Side-Chain Replacements in a Nanobody Modelled Against Nucleoside Diphosphate Kinase

The target is nucleoside diphosphate kinase from Verrucomicrobiota.

Target sequence: MQKTLIIFKPDCMEKNLMGTVLARFEKAGLTLAACRMLRIDDALVRSHYAHLVNEPYFDFLSNWMKSRPVVAAVLKGENAIAKARELLGPTKSAAAPAGTIRGDFGNKEIVTYNVCHASDGEESAAAEIARFFPQEEIFA

Starting nanobody, numbered sequentially along the chain: QVQLQESGGGLVQAGGSLRLSCAASGSPVRQYFITWYRQAPGKQREWVATMPSPTKTKYASSVEGRFTLSRDNAKNTVYLQMNSLKPEDTAVYYCNLNDGKTSYWGQGTQVTVSS

Predicted starting complex, target first:
């Protein structure tokens, strides 16, 4: 069963949407394999967003991601990476169709307030899962 | 596909002002991290102003207090108001939209500040 990393971002937690969003993934046949609530620290945000650390807006993104506890989860299922991203919609919530998570719940004016992160490929999924969870906390 | 066109550059005496414009097509500017960069001859490109959200702006220390970044969502246009210009502000200025994955760049507009 393919696995993917989900992060319920601070806007998701602030609006109390975690349960609503998780239910959409479960209804699509994805099941929970790991789950933890955490406050993301500097090291974790820098490794997760390593491709953005030199952008002038990085401090804004970093402070936002660290601003409150978030929930990280591993979902599993057939084609889990693609299924999760299809349910989530495109990164820009204003461009996301109605019926997708970002289309229904994402902020149309603040690109980082897009509800949820989902891994975008097999290599990134493996790296992200290892970053957030020790192997013994991921269940088959 | 996002396309960006900067305008408003030119030659100005030190102490003068210019307003740069960046007209966008293909996507609303409000959906992006908006950043102005500049590149002087022989130097690396550097950011000068960024707007990660409608209510947040950040400026490089070399321009803070002199430059103001703004946008007009109805015209789908980003602006950089540059006041109290100095010869060291001479550069090609670029508008950048970034969504965390993809950057879109304009062709740039030349600003030359004479002493």
């Amino acid at each position: 069963m393919q696995k993917t990393l989900i992060i319920f971002k601070p806007d998701c937690m602030e609006k109390n949407l975690m349960g609503t969003v998780l239910a959409r993934f479960e209804k699509a046949g994805l099941t929970l394999a790991a789950c933890r609530m955490l406050r993301i620290d500097d090291a974790l945000v820098r490794s997760h967003y390593a491709h953005l650390v030199n952008e002038p807006y990085f401090d804004f993104l970093s402070n936002w991601m660290k601003s409150r506890p978030v929930v990280a989860a591993v979902l599993k299922g057939e084609n889990a990476i693609a299924k999760a991203r299809e349910l989530l919609g495109p990164t820009k919530s204003a461009a996301a169709p109605a019926g997708t998570i970002r289309g229904d719940f994402g902020n149309k004016e603040i690109v980082t307030y897009n509800v949820c992160h989902a891994s975008d490929g097999e290599e990134s999924a493996a790296a992200e899962i290892a970053r957030f969870f020790p192997q013994e906390e991921i269940f088959a | 596909q996002v396309q960006l066109q900067e305008s408003g550059g030119g030659l100005v005496q030190a102490g003068g002002s210019l307003r740069l414009s960046c007209a966008a097509s293909g996507s609303p500017v409000r959906q992006y991290f908006i950043t102005w960069y500049r590149q002087a001859p022989g130097k690396q490109r550097e950011w000068v102003a960024t707007m990660p959200s409608p209510t947040k702006t950040k400026y490089a220390s070399s321009v803070e207090g002199r430059f103001t970044l703004s946008r007009d969502n109805a015209k789908n246009t980003v602006y950089l108001q540059m006041n109290s210009l100095k010869p060291e502000d001479t550069a090609v200025y670029y508008c950048n939209l970034n969504d965390g994955k993809t950057s879109y760049w304009g062709q740039g507009t030349q600003v030359t500040v004479s002493s």

All structures and binding effects described here are computed, not measured.

1. The mutant p.Ser27Tyr + p.Asn98Leu is predicted to bind far worse than the starting design, which remains the template, or best design so far. In the template, Ser27 of CDR1 grazes target Lys92, while Asn98 of CDR3 hydrogen-bonds to target Tyr57. Leucine cannot make that bond, but the mutant has no reliable placement and either replacement could be responsible.

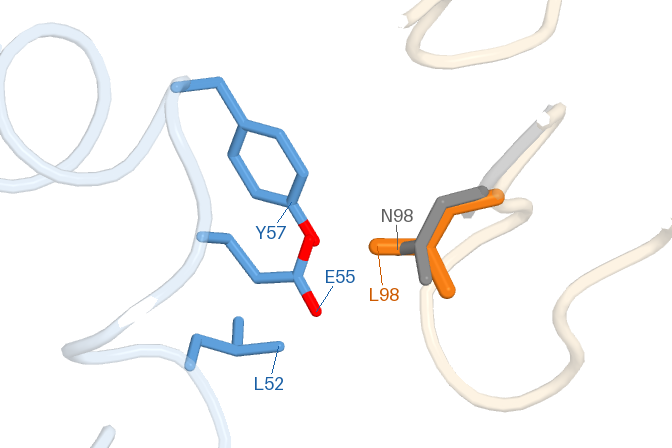
The p.Asn98Leu replacement, overlaid on the template's pose near target Leu52, Glu55 and Tyr57, with the old side chain gray, the new one orange and target residues blue. The close-ups each come from a single predicted structure, whose polar contacts are dashed; the text counts only contacts that most of the models share.

2. With p.Tyr32Gly + p.Thr50Ser, the predicted loss is large. Both replacements trim side chains that touch the target: Tyr32 of CDR1 lies against target Lys92, and Thr50 of CDR2 against target Pro56. The mutant's position is too uncertain to show which change matters.

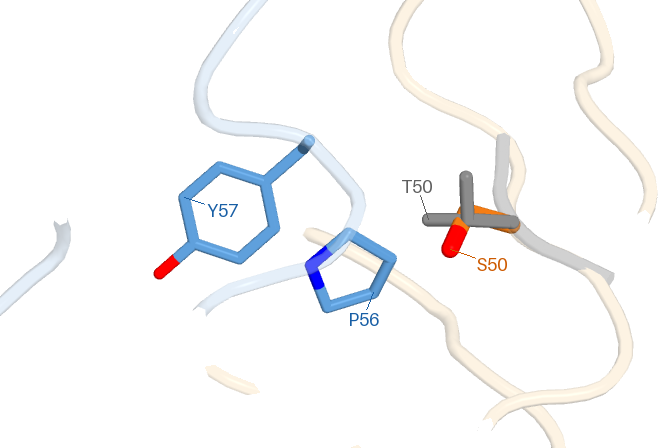
The p.Thr50Ser replacement, overlaid on the template's pose beside target Pro56 and Tyr57.

3. The mutant p.Phe33Met + p.Pro52Lys ranks far lower. The template's Phe33, in CDR1, nestles among target Tyr57, Phe60, Val111 and Thr112, and its Pro52, in CDR2, also meets Phe60. Losing an aromatic ring or bringing a charge to this largely hydrophobic patch could be costly, though no dependable pose emerges to confirm either.

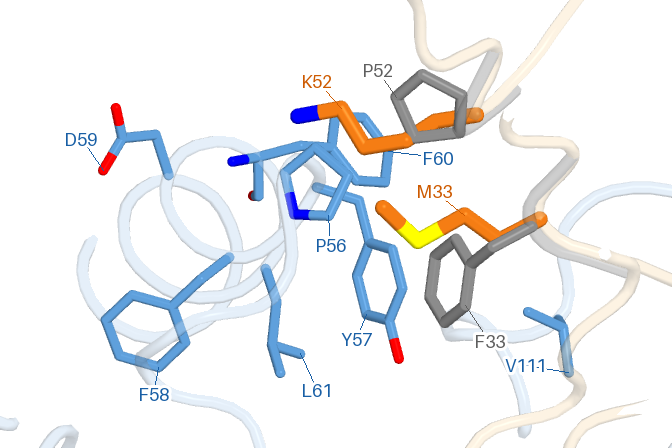
The p.Phe33Met + p.Pro52Lys replacements, overlaid on the template's pose near target Tyr57, Phe60 and Val111.

4. The mutant p.Tyr32Ser + p.Pro52Leu outperforms the template in silico and succeeds it. Ser32 hydrogen-bonds to target Lys92 where tyrosine only rested, and Leu52 reaches target Tyr57 as well as Phe60. The binder's Ser27 and Pro28 backbone also gain hydrogen bonds to Lys92, and its Arg30 gains one to the backbone of target Lys108, while some contacts at binder positions 50, 53 and 54 lapse. A closer CDR1 fit and better hydrophobic coverage are both plausible causes.

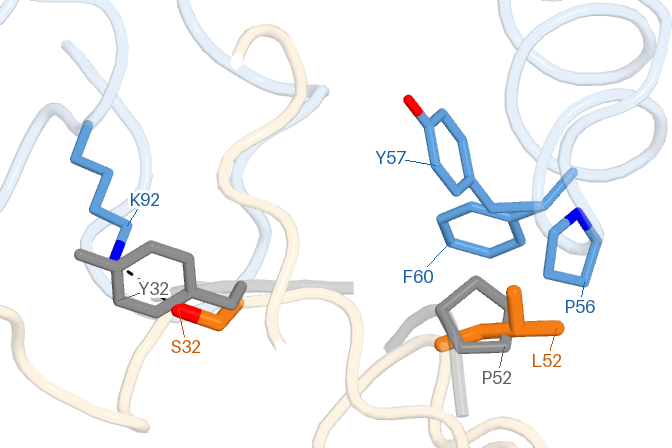
The p.Tyr32Ser + p.Pro52Leu replacements with target Pro56, Tyr57, Phe60 and Lys92.

5. The mutant p.Arg30His + p.Leu97Tyr is a much poorer predicted binder. Shorter and mostly uncharged, histidine keeps neither the arginine's salt bridge to target Glu109 nor its bond to the Lys108 backbone. The binder's Pro28 and Gln31 lose hydrogen bonds too. In CDR3, Tyr97 meets target Lys92 more fully than leucine does and Asp99 gains a salt bridge to it, apparently without compensating.

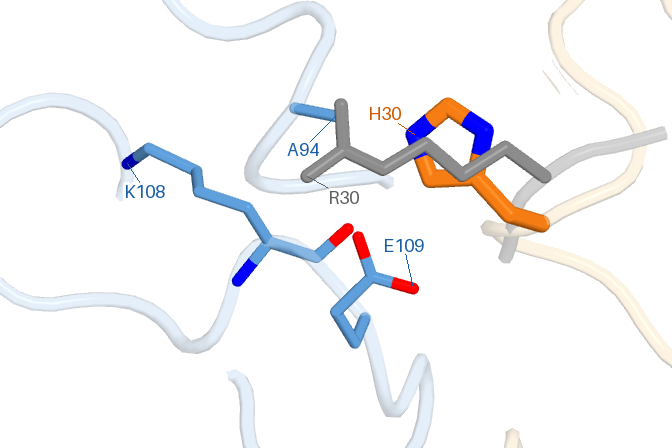
The p.Arg30His replacement with target Ala94, Lys108 and Glu109.

6. With p.Ser32Val, predicted binding is essentially unchanged, and the template keeps serine. Valine exchanges the hydrogen bond to target Lys92 for nonpolar contact, and the binder's Pro28 loses its bond to the same lysine. Compact size may therefore matter more here than the hydroxyl.

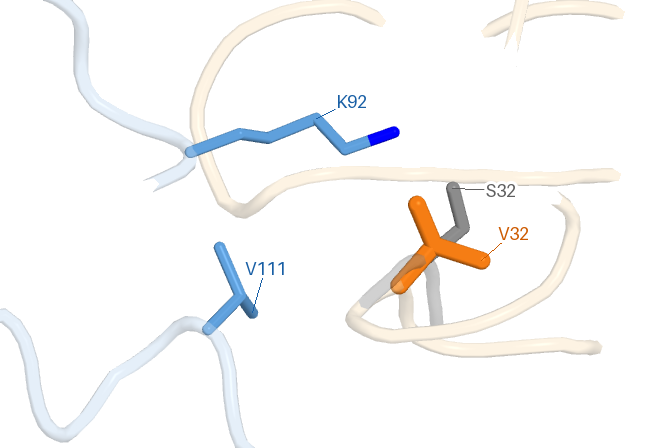
The p.Ser32Val replacement with target Lys92 and Val111.

7. The mutant p.Thr50Leu underperforms in silico. Threonine only brushes target Pro56, whereas leucine presses against both Pro56 and Tyr57. The added contact does not explain the loss, although the larger side chain may crowd this spot.

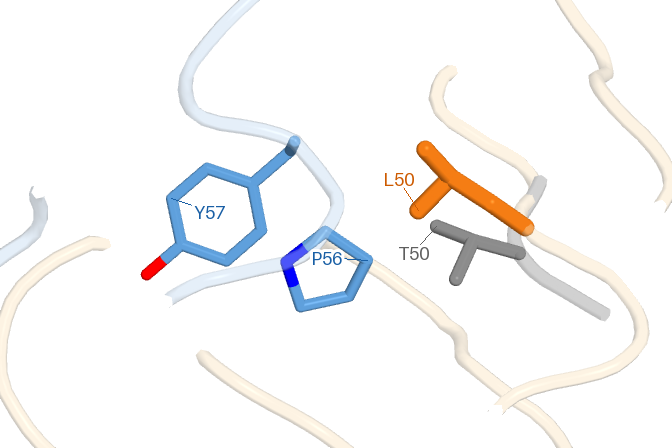
The p.Thr50Leu replacement with target Pro56 and Tyr57.

8. The replacement p.Asn98Asp brings a predicted gain and is carried into the template. Aspartate preserves the hydrogen bond and close contact with target Tyr57, and the binder's Asp99 now touches target Thr91. A carboxylate may accept the tyrosine's hydrogen bond more strongly than an amide does. It also lies near the like-charged target Glu55, however, so the contacts explain the gain only partly.

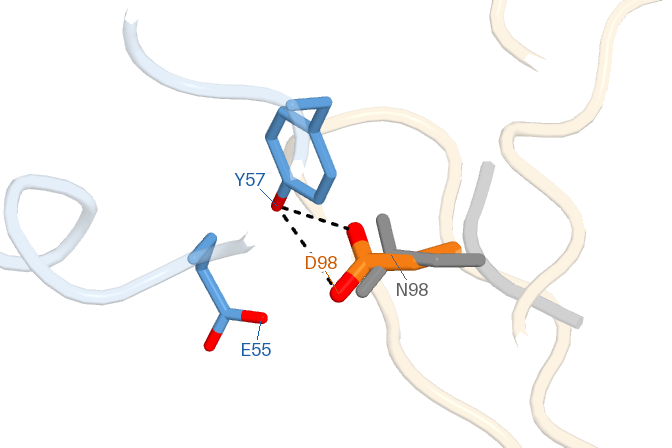
The p.Asn98Asp replacement with target Glu55 and Tyr57.

9. The mutant p.Ser53Ala + p.Pro54Leu is predicted to bind much worse. In the template, these CDR2 residues lie against target Ile110 and Glu109, respectively. Removing a hydroxyl or a rigid proline might reshape the loop, but the mutant cannot be placed with confidence.

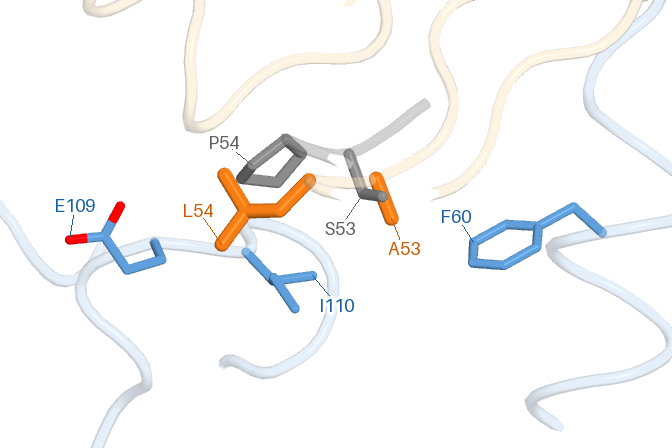
The p.Ser53Ala + p.Pro54Leu replacements with target Phe60, Glu109 and Ile110.

10. For p.Ser32Tyr + p.Asp98Phe, the result is a large predicted loss. Tyr32 still hydrogen-bonds to target Lys92, while Phe98 rests against target Leu52 and Tyr57 without a hydrogen bond. The binder's Tyr37 gains contacts with target Glu55 and Pro56, but its Pro28 loses the bond to Lys92 and its Gln31 loses bonds to the backbone of target Ser93 and Ala94. The added bulk may unseat CDR1.

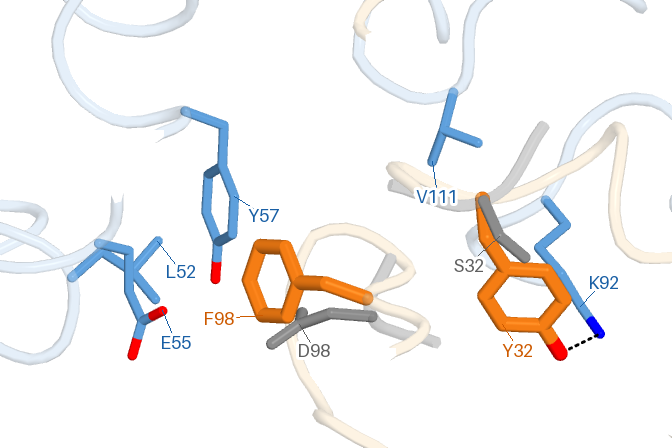
The p.Ser32Tyr + p.Asp98Phe replacements with target Leu52, Glu55, Tyr57 and Lys92.

11. The mutant p.Ser53Val + p.Gly100Asn ranks lower. Val53 adds target Phe60 to its Ile110 contact, and Asn100, in CDR3, leans on target Tyr57, which glycine only skims. The binder's Pro54 meanwhile parts from target Glu109. Filling these spaces may shift the loops, but the two effects cannot be separated.

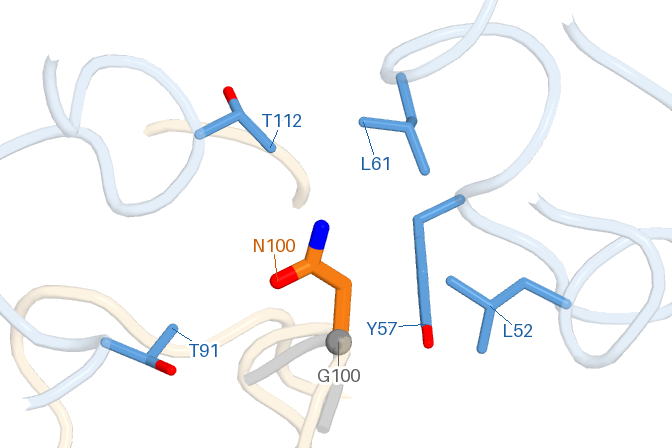
The p.Gly100Asn replacement with target Leu52, Tyr57, Thr91 and Thr112.

12. On its own, p.Asp98Phe gives a poorer predicted binder. The ring touches target Leu52 and Tyr57 and removes the like charge near Glu55, but forfeits the Tyr57 hydrogen bond, which probably matters more. Other contacts shift, with the binder's Leu52 leaving target Tyr57. The loss is smaller than in mutant 10, suggesting that Tyr32 adds a penalty there.

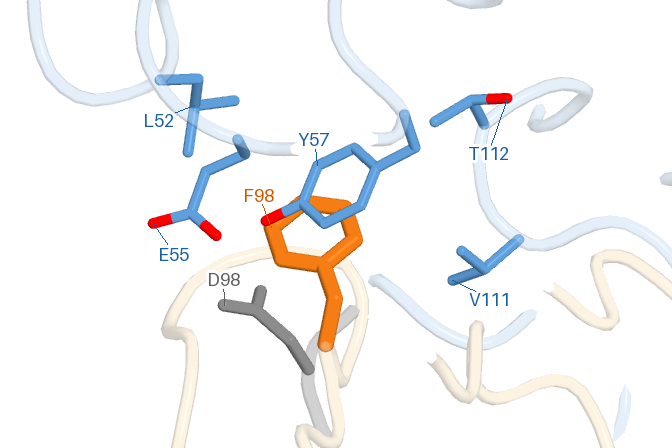
The p.Asp98Phe replacement with target Leu52, Glu55 and Tyr57.

13. The mutant p.Pro54Tyr underperforms by a wide margin in silico. Despite its size, tyrosine scarcely reaches target Glu109, against which proline sits, and the binder's Ser53 loses target Ile110. Proline probably holds CDR2 in a shape that suits this target loop, a reading consistent with mutant 9.

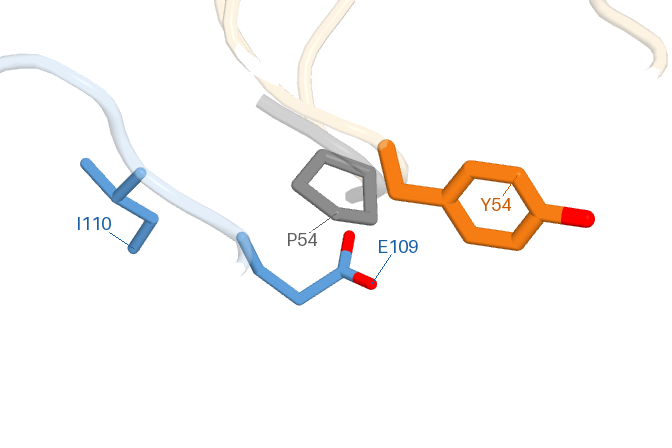
The p.Pro54Tyr replacement with target Glu109 and Ile110.

14. A large predicted loss follows p.Phe33Leu, and the mutant has no trustworthy pose. Leucine is hydrophobic too, so the patch formed by target Tyr57, Phe60, Val111 and Thr112 seems to need the broad, flat ring of phenylalanine. Methionine in mutant 3 also lacks that ring.

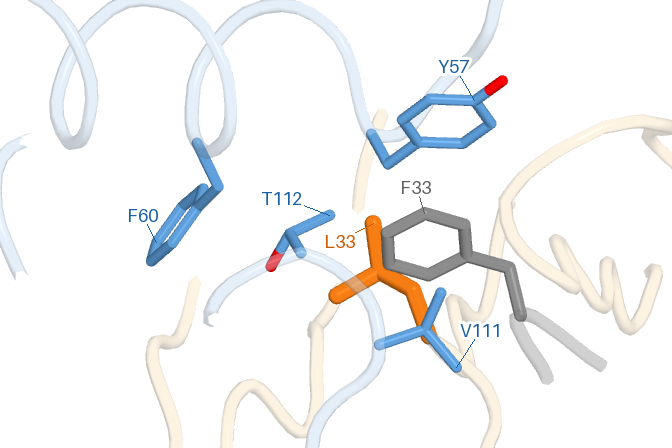
The p.Phe33Leu replacement with target Tyr57, Phe60, Val111 and Thr112.

15. With p.Gly100Arg, the binder ranks far lower and its placement becomes uncertain. Glycine lies just within reach of target His51, Leu52 and Tyr57. As may be true of asparagine in mutant 11, a side chain here could lack room or restrict the backbone of CDR3.

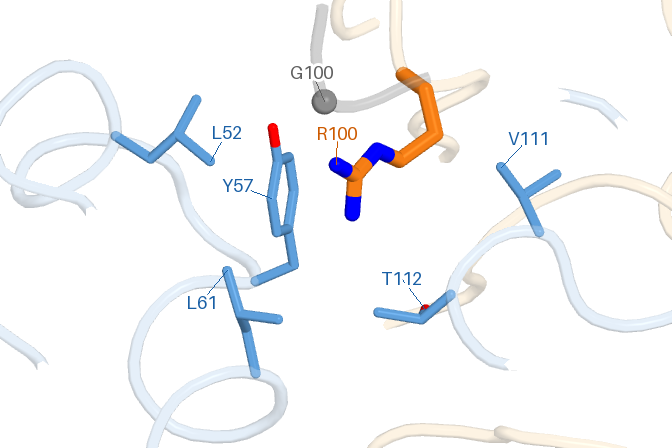
The p.Gly100Arg replacement with target Leu52, Tyr57, Val111 and Thr112.

16. The mutant p.Ser53Arg + p.Lys56Arg is predicted to bind far worse. In the template's CDR2, Ser53 touches target Ile110 and Lys56 lies along target Phe60. Bulky, charged guanidinium groups may suit these hydrophobic neighbours poorly, but without a reliable pose the cause stays open.

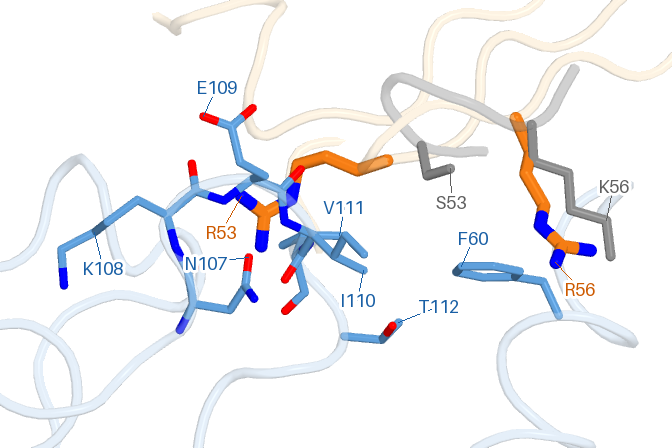
The p.Ser53Arg + p.Lys56Arg replacements, overlaid on the template's pose near target Phe60, Glu109 and Ile110.

The best design overall is mutant 8, carrying p.Tyr32Ser + p.Pro52Leu + p.Asn98Asp. It has a confidently modelled interface and is predicted to bind far better than the starting nanobody.

Final sequence: QVQLQESGGGLVQAGGSLRLSCAASGSPVRQSFITWYRQAPGKQREWVATMLSPTKTKYASSVEGRFTLSRDNAKNTVYLQMNSLKPEDTAVYYCNLDDGKTSYWGQGTQVTVSS

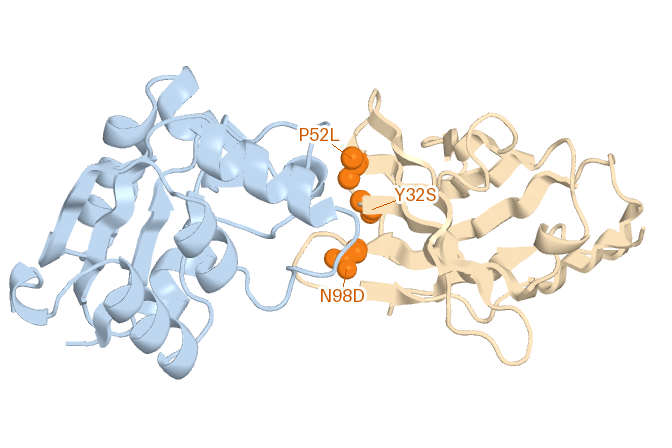
The final complex, with the target pale blue, the binder pale orange and the side chains that differ from the start as orange spheres.

Against this target, the predictions favor covering the Tyr57 and Phe60 patch with phenylalanine at binder position 33, probably helped by leucine at 52, and offering Tyr57 a hydrogen bond from position 98, preferably through aspartate. They favor a compact serine or valine at 32, facing target Lys92. The best design also keeps Arg30 paired with target Glu109, and Gln31 bonded to the backbone of target Ser93, Ala94, Asn107 and Ile110, although neither binder residue is tested alone. Pro54 and Gly100 appear worth preserving for loop shape or fit. The predictions argue against an aliphatic residue at 33, an aromatic one at 98, and added bulk at 50, 54, 100 and possibly 53, even where a larger side chain touches more of the target.